# Pairs of changes in a nanobody modelled against the GntR-family regulator YhcF

Target sequence: MLITVDPGARASLADQVAAQIRHAIARGEFRNGERLPSARELAAAVDVNMHTVLRAYAQLQDDGLIELRRGRGATVLRSGNASFDRLRSLVVELREQAETLGVPLDDLYAMIKGAR

Starting nanobody: QVQLQESGGGLVQAGGSLRLSCTTSGLDFSRTDMSWFRQAPGEEREFVGAISGRRGNTDYADSVKGRFTISRDNAKNTFYLQMNSLKTEDTAVYYCAAPRPTGDDDFVADEYWGQGTQVTVSS

Backbone model:
């Protein structure tokens, strides 16, 4: 899992870390029950304060995507993975339809941004 | 012995500025992560901001981002919290914290804490 931060971005570093992990879960990069790096390990790898990672993990736990357990670490929840399975299926369908109709990817992105 | 001491608190009017200091001893200051927290009466201690030890990357709670700035002075072994555009909601005791070297649980921050300094913002 590769995580990077942009200190100049509008989003806080914790929000950036949380969003990248959420995206990795949404892409199916983790098995149910798979352990995330410790907050200390990830903070060192990304070069942020450990509290930035703890805040990111707290957001993900509040979202129901991971569980934090003392002594067990942070693990990806089955219910968290399942909530993205339908979204992934719909995205595949959407891209297939766009390809069939000859809709360029940039136009598809614009359609998505404009959808109510 | 590791010691952290906050100073610079006081009474200030809304819209004003204040600079808090966190003087440290017993730490490898140039490599130390540091964070600021605050606690209003009857509330839990709330994250304010943090700085990483390696490259000095800073992170802030949404409620203070753009108004507060963390910096450090290696020559003085001191971390600073510059607070601008203060609001009455910023009234709290402010604490600095630095990590303790522990190996038991990588998912719980175990920290040295200062005694705190009171910041009161009046309308």
């Amino acid at each position: 899992m590769l995580i990077t931060v942009d200190p100049g971005a509008r989003a806080s570093l914790a929000d950036q870390v949380a969003a990248q992990i959420r995206h990795a879960i949404a892409r199916g990069e983790f098995r149910n029950g798979e352990r995330l790096p410790s907050a200390r390990e990830l903070a060192a790898a990304v070069d942020v304060n450990m509290h930035t990672v703890l805040r990111a993990y707290a957001q993900l736990q509040d979202d129901g995507l991971i569980e934090l357990r003392r002594g067990r670490g942070a693990t990806v929840l089955r219910s968290g993975n399942a909530s993205f399975d339908r979204l992934r299926s719909l995205v595949v369908e959407l891209r297939e339809q766009a390809e069939t109709l000859g809709v360029p990817l940039d136009d598809l992105y614009a359609m998505i941004k404009g959808a109510r | 012995q590791v010691q952290l001491q906050e100073s610079g608190g006081g009474l200030v009017q809304a819209g004003g500025s204040l600079r808090l200091s966190c003087t440290t001893s017993g730490l490898d200051f140039s490599r130390t992560d540091m964070s600021w927290f605050r606690q209003a009466p009857g509330e839990e201690r709330e994250f304010v901001g943090a700085i990483s030890g390696r490259r000095g990357n800073t992170d802030y709670a949404d409620s203070v981002k753009g108004r507060f700035t963390i910096s450090r002075d290696n020559a003085k072994n001191t971390f600073y919290l510059q607070m601008n555009s203060l609001k009455t909601e910023d009234t709290a005791v402010y604490y600095c914290a630095a990590p303790r070297p522990t190996g038991d649980d990588d998912f719980v921050a175990d920290e040295y804490w200062g005694q705190g300094t009171q910041v009161t913002v009046s309308s």

The target was YhcF, a DNA-binding transcriptional regulator from Microbacteriaceae. All structures and outcomes here were computed, and none was measured in an assay.

The site was largely helical. CDR1, CDR2 and nearby framework residues of the nanobody met the target stretch from Asp47 to Arg55, along with target residues near the N-terminus. CDR3 reached target Ser38 to Arg40 and the segment from target Leu68 to Ala74.

Residues are numbered sequentially along each chain, not by an antibody scheme, and belong to the nanobody unless marked as the target's. Each mutant was made from, and compared with, the best design so far, called the parent.

## Mutant 1

Asp59Thr + Phe107Tyr made a far poorer predicted binder. In the parent, Asp59 in CDR2 hydrogen-bonded to target Thr52 and the backbone of target Leu13, and formed a salt bridge with target Arg55. Phe107 in CDR3 lay against target Ser38, Tyr57, Leu68, Gly73 and Ala74. Threonine removed the charge at one position, and tyrosine added a hydroxyl at the other. The mutant could not be placed reliably on the target, and either change could have been responsible.

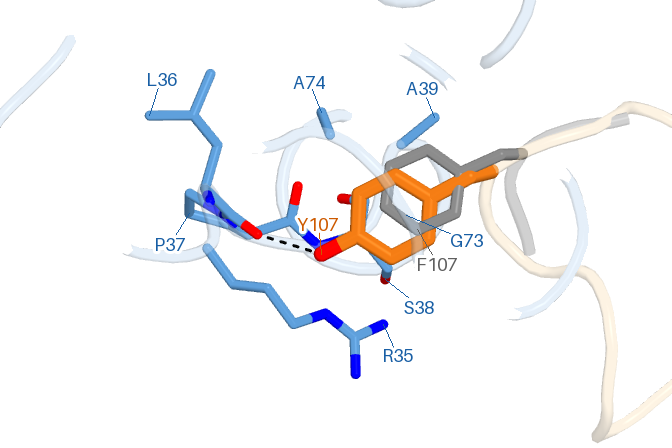
Phe107Tyr near target Ser38, Ala39, Gly73 and Ala74, with the old side chain in gray, the new one in orange and target residues in blue. These views use one predicted model apiece and draw its polar contacts as dashes; the description keeps to bonds found in a majority of the models.

## Mutant 2

Arg55Leu + Asp106Met left predicted affinity about the same, and the parent was kept. In CDR2, Leu55 held target Asp47 as arginine had, through packing and a backbone hydrogen bond that needs no particular side chain. In CDR3, Met106 gave up the aspartate's salt bridge to target Arg40 and its backbone bond to target Ala39, resting on target Gly73 instead. That salt bridge therefore seemed dispensable in this setting.

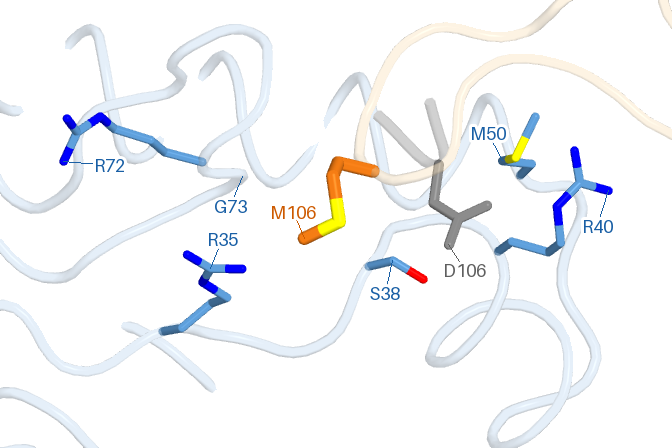
Asp106Met with target Ser38, Arg40, Met50 and Gly73.

## Mutant 3

With Thr102Val + Glu111Asp, both in CDR3, predicted affinity held steady and the parent stayed. Residue 102 only grazed target Arg40 before and after. Asp111 no longer packed against target His51 but still hydrogen-bonded to it, suggesting that a shorter acid could do the glutamate's main job.

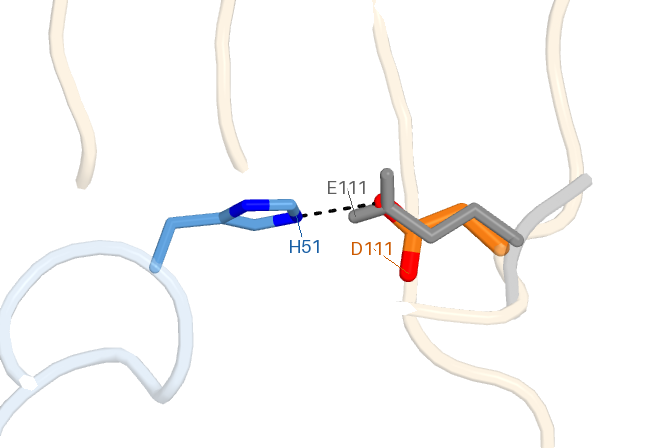
Glu111Asp beside target His51.

## Mutant 4

Ala109Val + Glu111Tyr sent predicted affinity sharply down, leaving no dependable model of the complex. Ala109 in CDR3 had sat just at the edge of contact with target Met50, His51 and Leu54. Both changes added bulk near target His51, and tyrosine also removed the carboxylate that had bonded to it. Crowding or the lost bond could explain the fall.

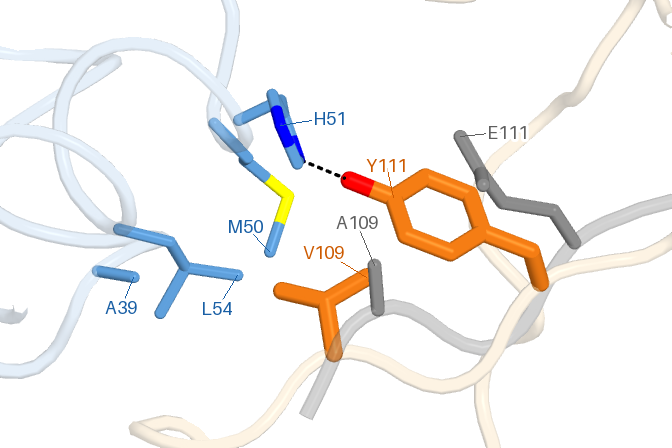
Ala109Val + Glu111Tyr near target Met50, His51 and Leu54.

## Mutant 5

Arg55Asn + Ala109Val was a comparable predicted binder and did not replace the parent. Asn55 hydrogen-bonded to both the side chain and backbone of target Asp47. Val109 reached far enough to pack against target Met50 and His51, while Phe107 left target Ser38. Since valine was accommodated here, Glu111Tyr became the likelier cause of the fall in mutant 4.

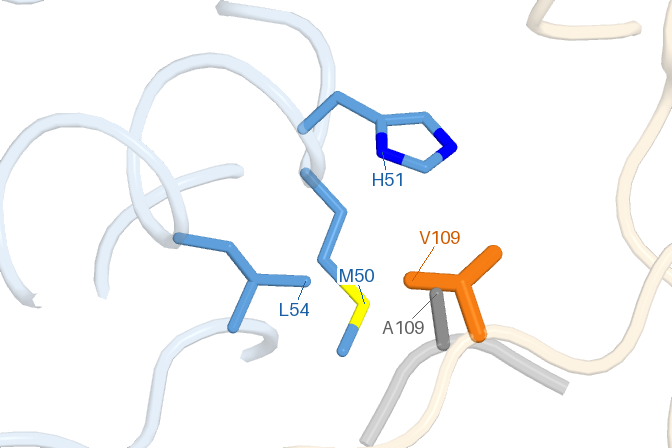
Ala109Val with target Met50, His51 and Leu54.

## Mutant 6

For Asp59Thr + Phe107His, predicted affinity fell steeply, and no trustworthy binding mode emerged. Histidine offered a smaller, more polar ring to the patch around target Leu68. The change shared with mutant 1, however, was Asp59Thr. Threonine is neutral and branches close to the backbone, making it an unlikely substitute for a carboxylate that linked target Leu13, Thr52 and Arg55.

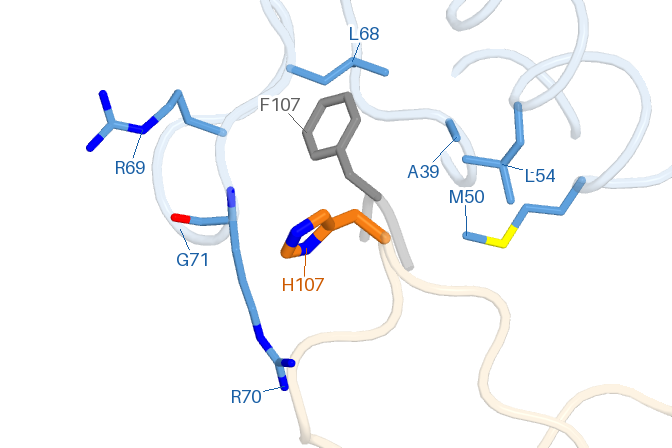
Phe107His overlaid on the parent's pose, near target Ala39, Met50, Leu68 and Arg70.

## Mutant 7

Ser35Asn + Asp106Asn was a much poorer predicted binder. Ser35 in CDR1 had scarcely reached the target, whereas Asn35 hydrogen-bonded to target Asn49 and packed against target His51. Asn106 lost the salt bridge to target Arg40 and lay against target Ser38 and Leu68, bonding to the backbone of target Ala39.

Neighbouring Asp104 and Asp105 gained hydrogen bonds, but Phe107 left target Ser38 and Tyr57, and framework Phe47 left target His51. Given mutant 2, the lost charge alone was a weak explanation. Disturbed aromatic packing may have outweighed the new bonds.

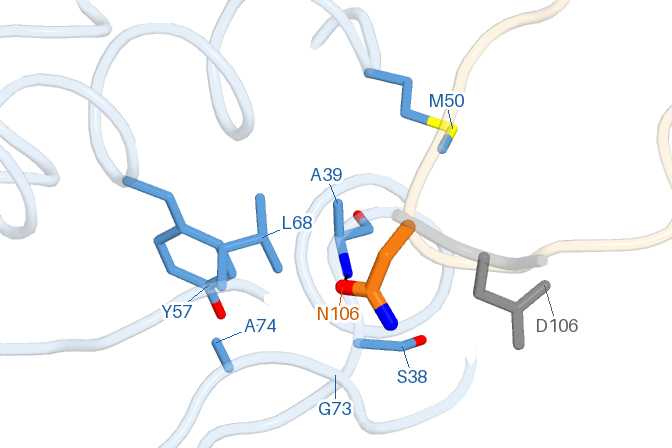
Asp106Asn among target Ser38, Ala39, Tyr57 and Leu68.

## Mutant 8

Ser52Thr + Arg55Gly, both in CDR2, lowered predicted affinity. Thr52 kept serine's contacts with target Asp47 and Val48. Gly55 kept only its backbone bond to target Asp47, and Arg54 gained a salt bridge to that residue. Meanwhile target Asn49 lost its packing with Asp33 and its hydrogen bonds to the backbones of Met34 and residue 51. The extra methyl or the flexible glycine may have shifted the loops enough to loosen this hold.

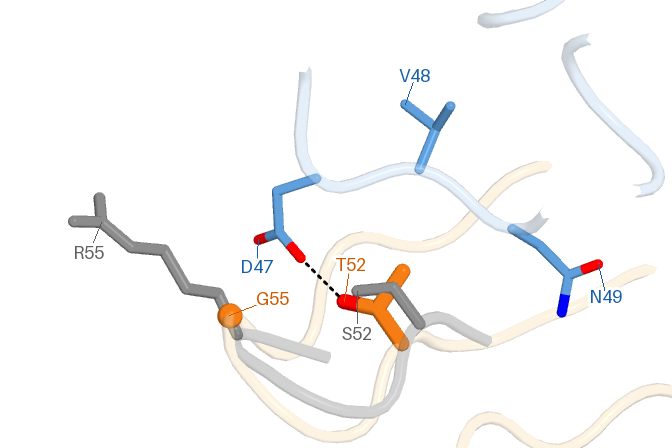
Ser52Thr + Arg55Gly with target Asp47, Val48 and Asn49.

## Mutant 9

Ile51Trp + Asp59Asn produced a large drop in predicted affinity, and the nanobody found no convincing position on the target. Ile51 in CDR2 had bonded to target Asn49 through its backbone, which a bulky tryptophan might displace. Asparagine nearly matches aspartate in shape but cannot form the salt bridge to target Arg55. The two effects could not be separated.

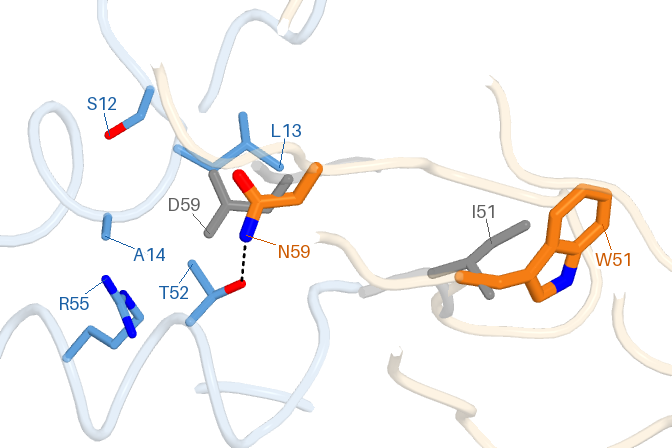
Ile51Trp + Asp59Asn with target Leu13, Ala14, Thr52 and Arg55.

## Mutant 10

Arg54Tyr + Asn57Phe made no real difference to predicted affinity, so neither CDR2 change was carried forward. Tyr54 packed against target Asp47, which arginine had only brushed. Phe57 exchanged asparagine's hydrogen bond to the backbone of target Asp47 for nonpolar contact with target Val5 and Pro7. In the framework, Tyr60 gained a backbone bond to target Arg55, and Lys65 lost its bond to target Ala9. The gains and losses appeared to balance.

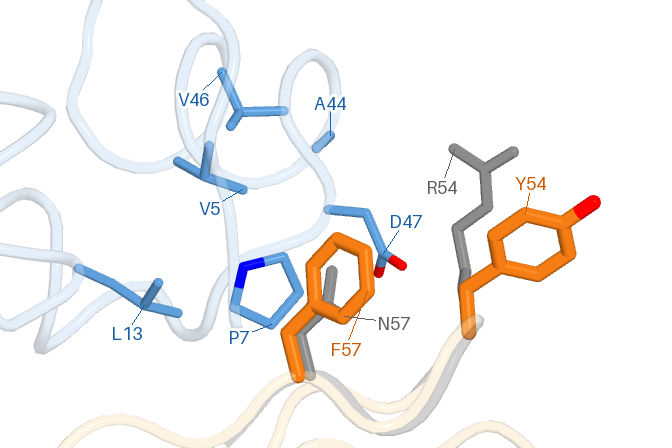
Arg54Tyr + Asn57Phe near target Val5, Pro7, Ala44 and Asp47.

## Mutant 11

Asp106Leu + Glu111Leu gave a poorer predicted binder. Leu106 left target Arg40 for target Leu54 and Gly73. Leu111 could not hydrogen-bond to target His51 and only skimmed target Met50. Other contacts rearranged, with Ser52 losing its bond to target Asp47 and Arg100 gaining a backbone bond to target Arg40. Because a nonpolar residue 106 had been tolerated in mutant 2, the loss of Glu111 was the more plausible cause.

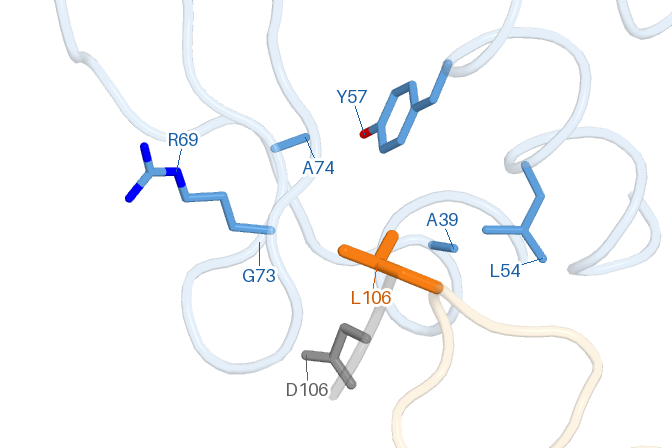
Asp106Leu near target Leu54, Tyr57 and Gly73, with the parent overlaid on the mutant's pose.

## Mutant 12

Predicted affinity fell with Ala50Ser + Arg54Asn. In CDR2, Ser50 packed against target Asn49 as alanine had, and Asn54 came into contact with target Asp47. Ser35 gained a bond to target Asn49, while Phe107 slid from target Ser38, Tyr57 and Ala74 toward target Arg69 and Arg70. Burying a hydroxyl at position 50 may have been costly, but the contacts gave no clear explanation.

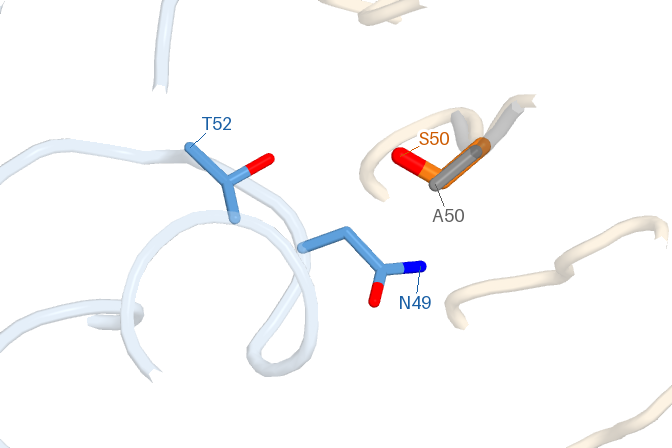
Ala50Ser beside target Asn49 and Thr52.

## Mutant 13

Asn57Arg + Asp59Trp was a far weaker predicted binder, with no reliable docked arrangement. The parent used these short polar side chains to bond to the backbones of target Asp47 and Leu13, respectively. Both replacements were much larger. Together they also turned a negative patch positive near target Arg55, so clashes and charge repulsion were both possible.

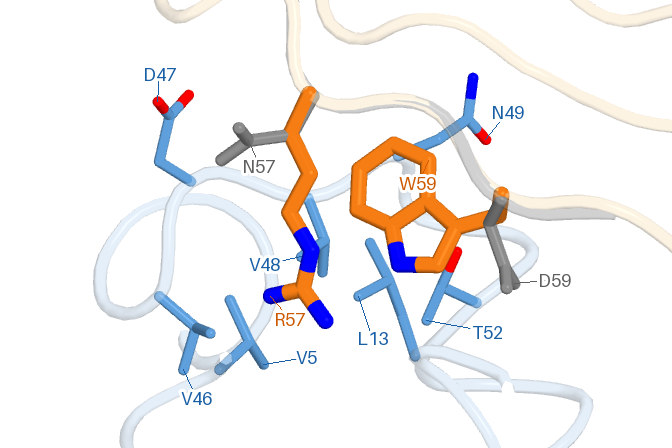
Asn57Arg + Asp59Trp overlaid on the parent's pose, near target Leu13, Asp47, Asn49 and Thr52.

## Mutant 14

Ile51Ser + Asp104Gln raised predicted affinity, and this mutant became the parent. Ser51 retained the backbone bond to target Asn49. In CDR3, Asp104 had made no lasting target contact, and Gln104 only lightly touched target Arg40 and Met50. Phe107 moved off target Ser38 to lie along target Leu68, Arg69, Arg70 and Gly73, and Asp106 now merely grazed target Met50.

These contacts did not account for the gain. An indirect effect on loop shape was possible, but neither change could be credited alone.

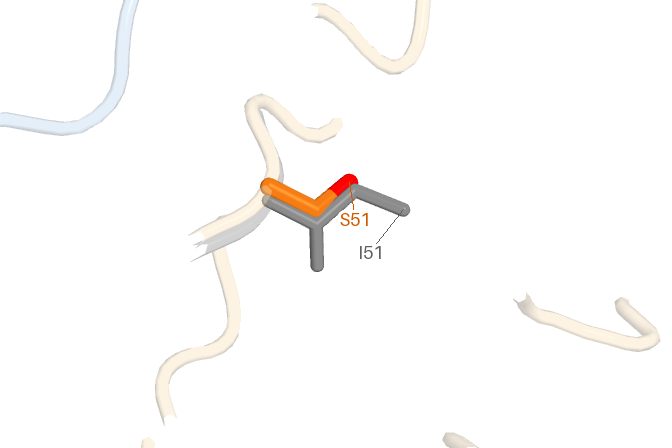
Ile51Ser, with no target residue near enough to be drawn.

## Mutant 15

On the new parent, Asp59Pro + Asp106Glu cut predicted affinity severely, and the binding mode became uncertain. The second change only lengthened an acid that was hardly touching the target. Proline, in contrast, removed the carboxylate serving target Leu13, Thr52 and Arg55 and constrained the backbone, making it the stronger suspect.

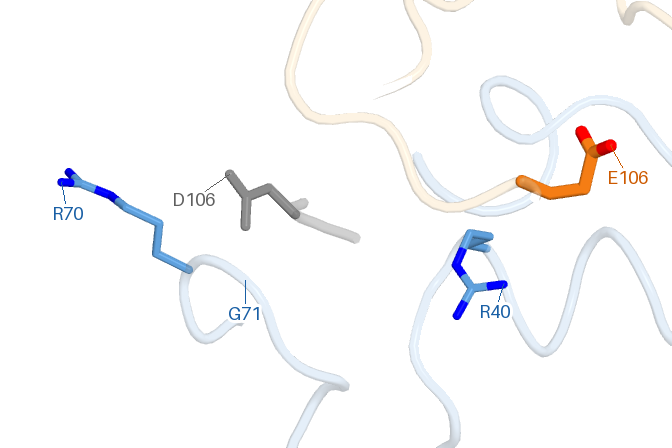
Asp106Glu overlaid on the parent's pose, near target Arg40, Arg70 and Gly71.

## Mutant 16

Arg54His + Phe107Asn was a better predicted binder and took over as the parent. His54 packed against target Asp47, which arginine had hardly reached. Asn107 stayed against target Leu68, regained target Ser38 and hydrogen-bonded to the backbone of target Ala39, something a phenyl ring cannot do. Asp105 bonded to the backbone of target Gly71, and Asp106 engaged target Arg40 through a backbone bond and a salt bridge.

The small amide may have let CDR3 settle against exposed target backbone. Tyrosine and asparagine at position 54 had also reached target Asp47 without a gain, which pointed toward Asn107, though it was never tested alone.

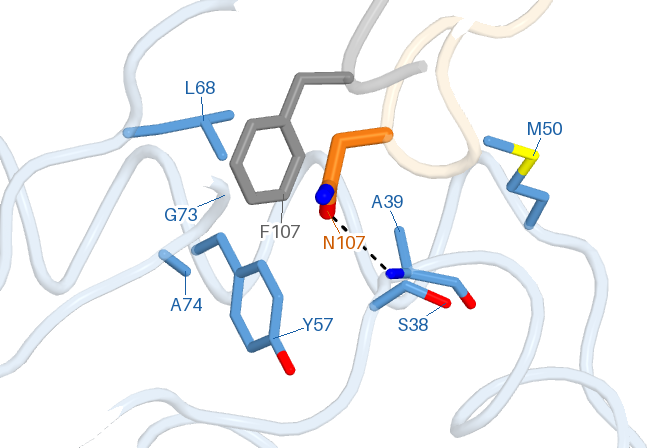
Phe107Asn among target Ser38, Ala39, Tyr57 and Leu68.

## Mutant 17

Ser35Arg + Asp59Asn brought a steep fall in predicted affinity, and the complex could not be modelled with confidence. Arginine put a long, charged side chain where serine had just reached target Asn49 and His51. Asn59 again removed the charge paired with target Arg55. Both positions had featured in earlier large falls, so both changes may have contributed.

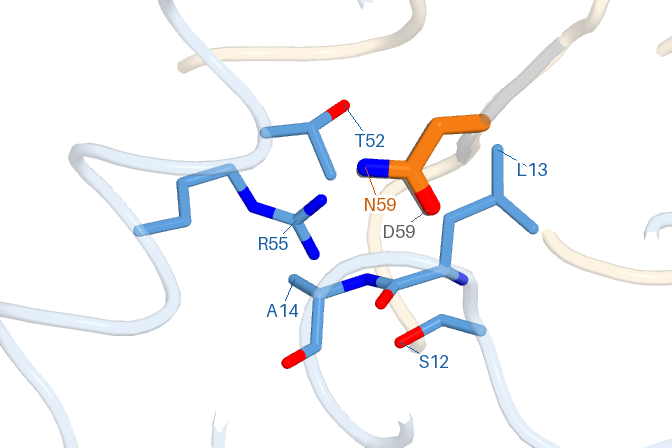
Asp59Asn overlaid on the parent's pose, with target Leu13, Ala14, Thr52 and Arg55.

## Mutant 18

Asn57Arg + Glu111Arg made a much poorer predicted binder whose position on the target was unresolved. The changes replaced the hydrogen-bonding partners of target Asp47 and His51 with long cations. Phenylalanine had been tolerated at position 57, so losing that bond was probably not the whole reason. Added positive charge, or the missing acid at position 111, may have mattered more.

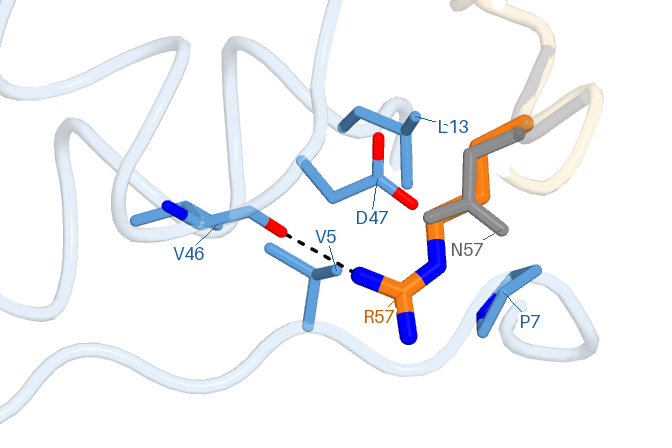
Asn57Arg near target Val5, Pro7, Val46 and Asp47.

## Mutant 19

With Asp59Pro + Asp106Lys, predicted affinity dropped far below the parent's, and no credible complex was obtained. Asp106 in this parent formed a salt bridge with target Arg40, which lysine would be expected to repel. Proline once more removed the Asp59 network, so the mutant lacked the acidic partners of both target Arg40 and target Arg55.

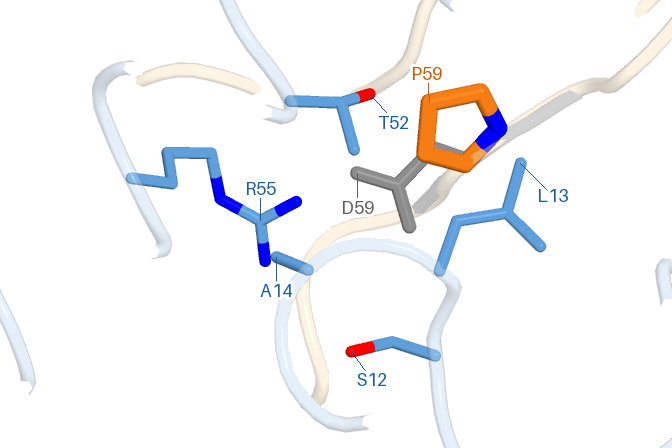
Asp59Pro overlaid on the parent's pose, with target Leu13, Ala14, Thr52 and Arg55.

## The final design

Mutant 16 was the best design overall, carrying Ile51Ser + Arg54His + Asp104Gln + Phe107Asn. It was a far better predicted binder than the starting nanobody, and its interface was modelled with confidence.

Final sequence: QVQLQESGGGLVQAGGSLRLSCTTSGLDFSRTDMSWFRQAPGEEREFVGASSGHRGNTDYADSVKGRFTISRDNAKNTFYLQMNSLKTEDTAVYYCAAPRPTGQDDNVADEYWGQGTQVTVSS

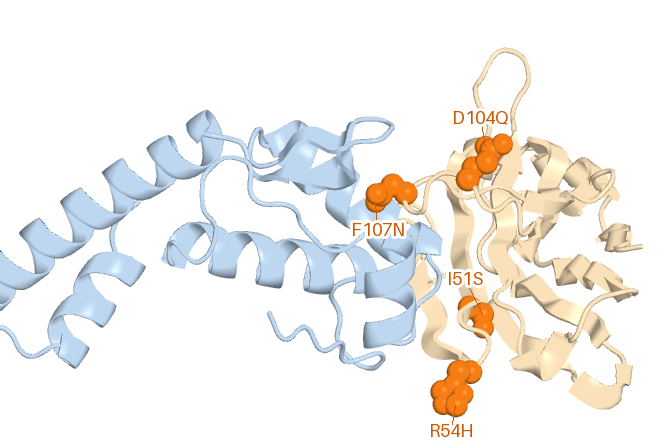
The whole final complex, with the target in pale blue, the nanobody in pale orange and the side chains that differ from the start as orange spheres.

## What this target wants from a binder

The predictions favored, above all, keeping Asp59, whose short carboxylate joined target Leu13, Thr52 and Arg55. Every mutant lacking it was a far poorer predicted binder, although each also carried a second change. They likewise favored an acid at position 111 for target His51, with Phe37 and Phe47 packing on the same histidine.

Around target Asp47 and Asn49, the better models kept Ser35, Ala50 and Ser52 small and preserved the backbone bonds from residues 34, 51 and 55. The side chains at positions 54 and 55 were more forgiving. In CDR3, the favored arrangement had a small amide at position 107 bonding to the backbone of target Ala39, with Asp106 against target Arg40. Ser51 and Gln104 were favored as a pair, for reasons the contacts left unclear.

The changes to avoid, all judged from pairs, were any replacement of Asp59, loss of the acid at 111, larger side chains at 35 and arginine at 57. Extra contacts alone did not ensure higher predicted affinity, particularly when existing contacts with target Asn49 or His51 were lost.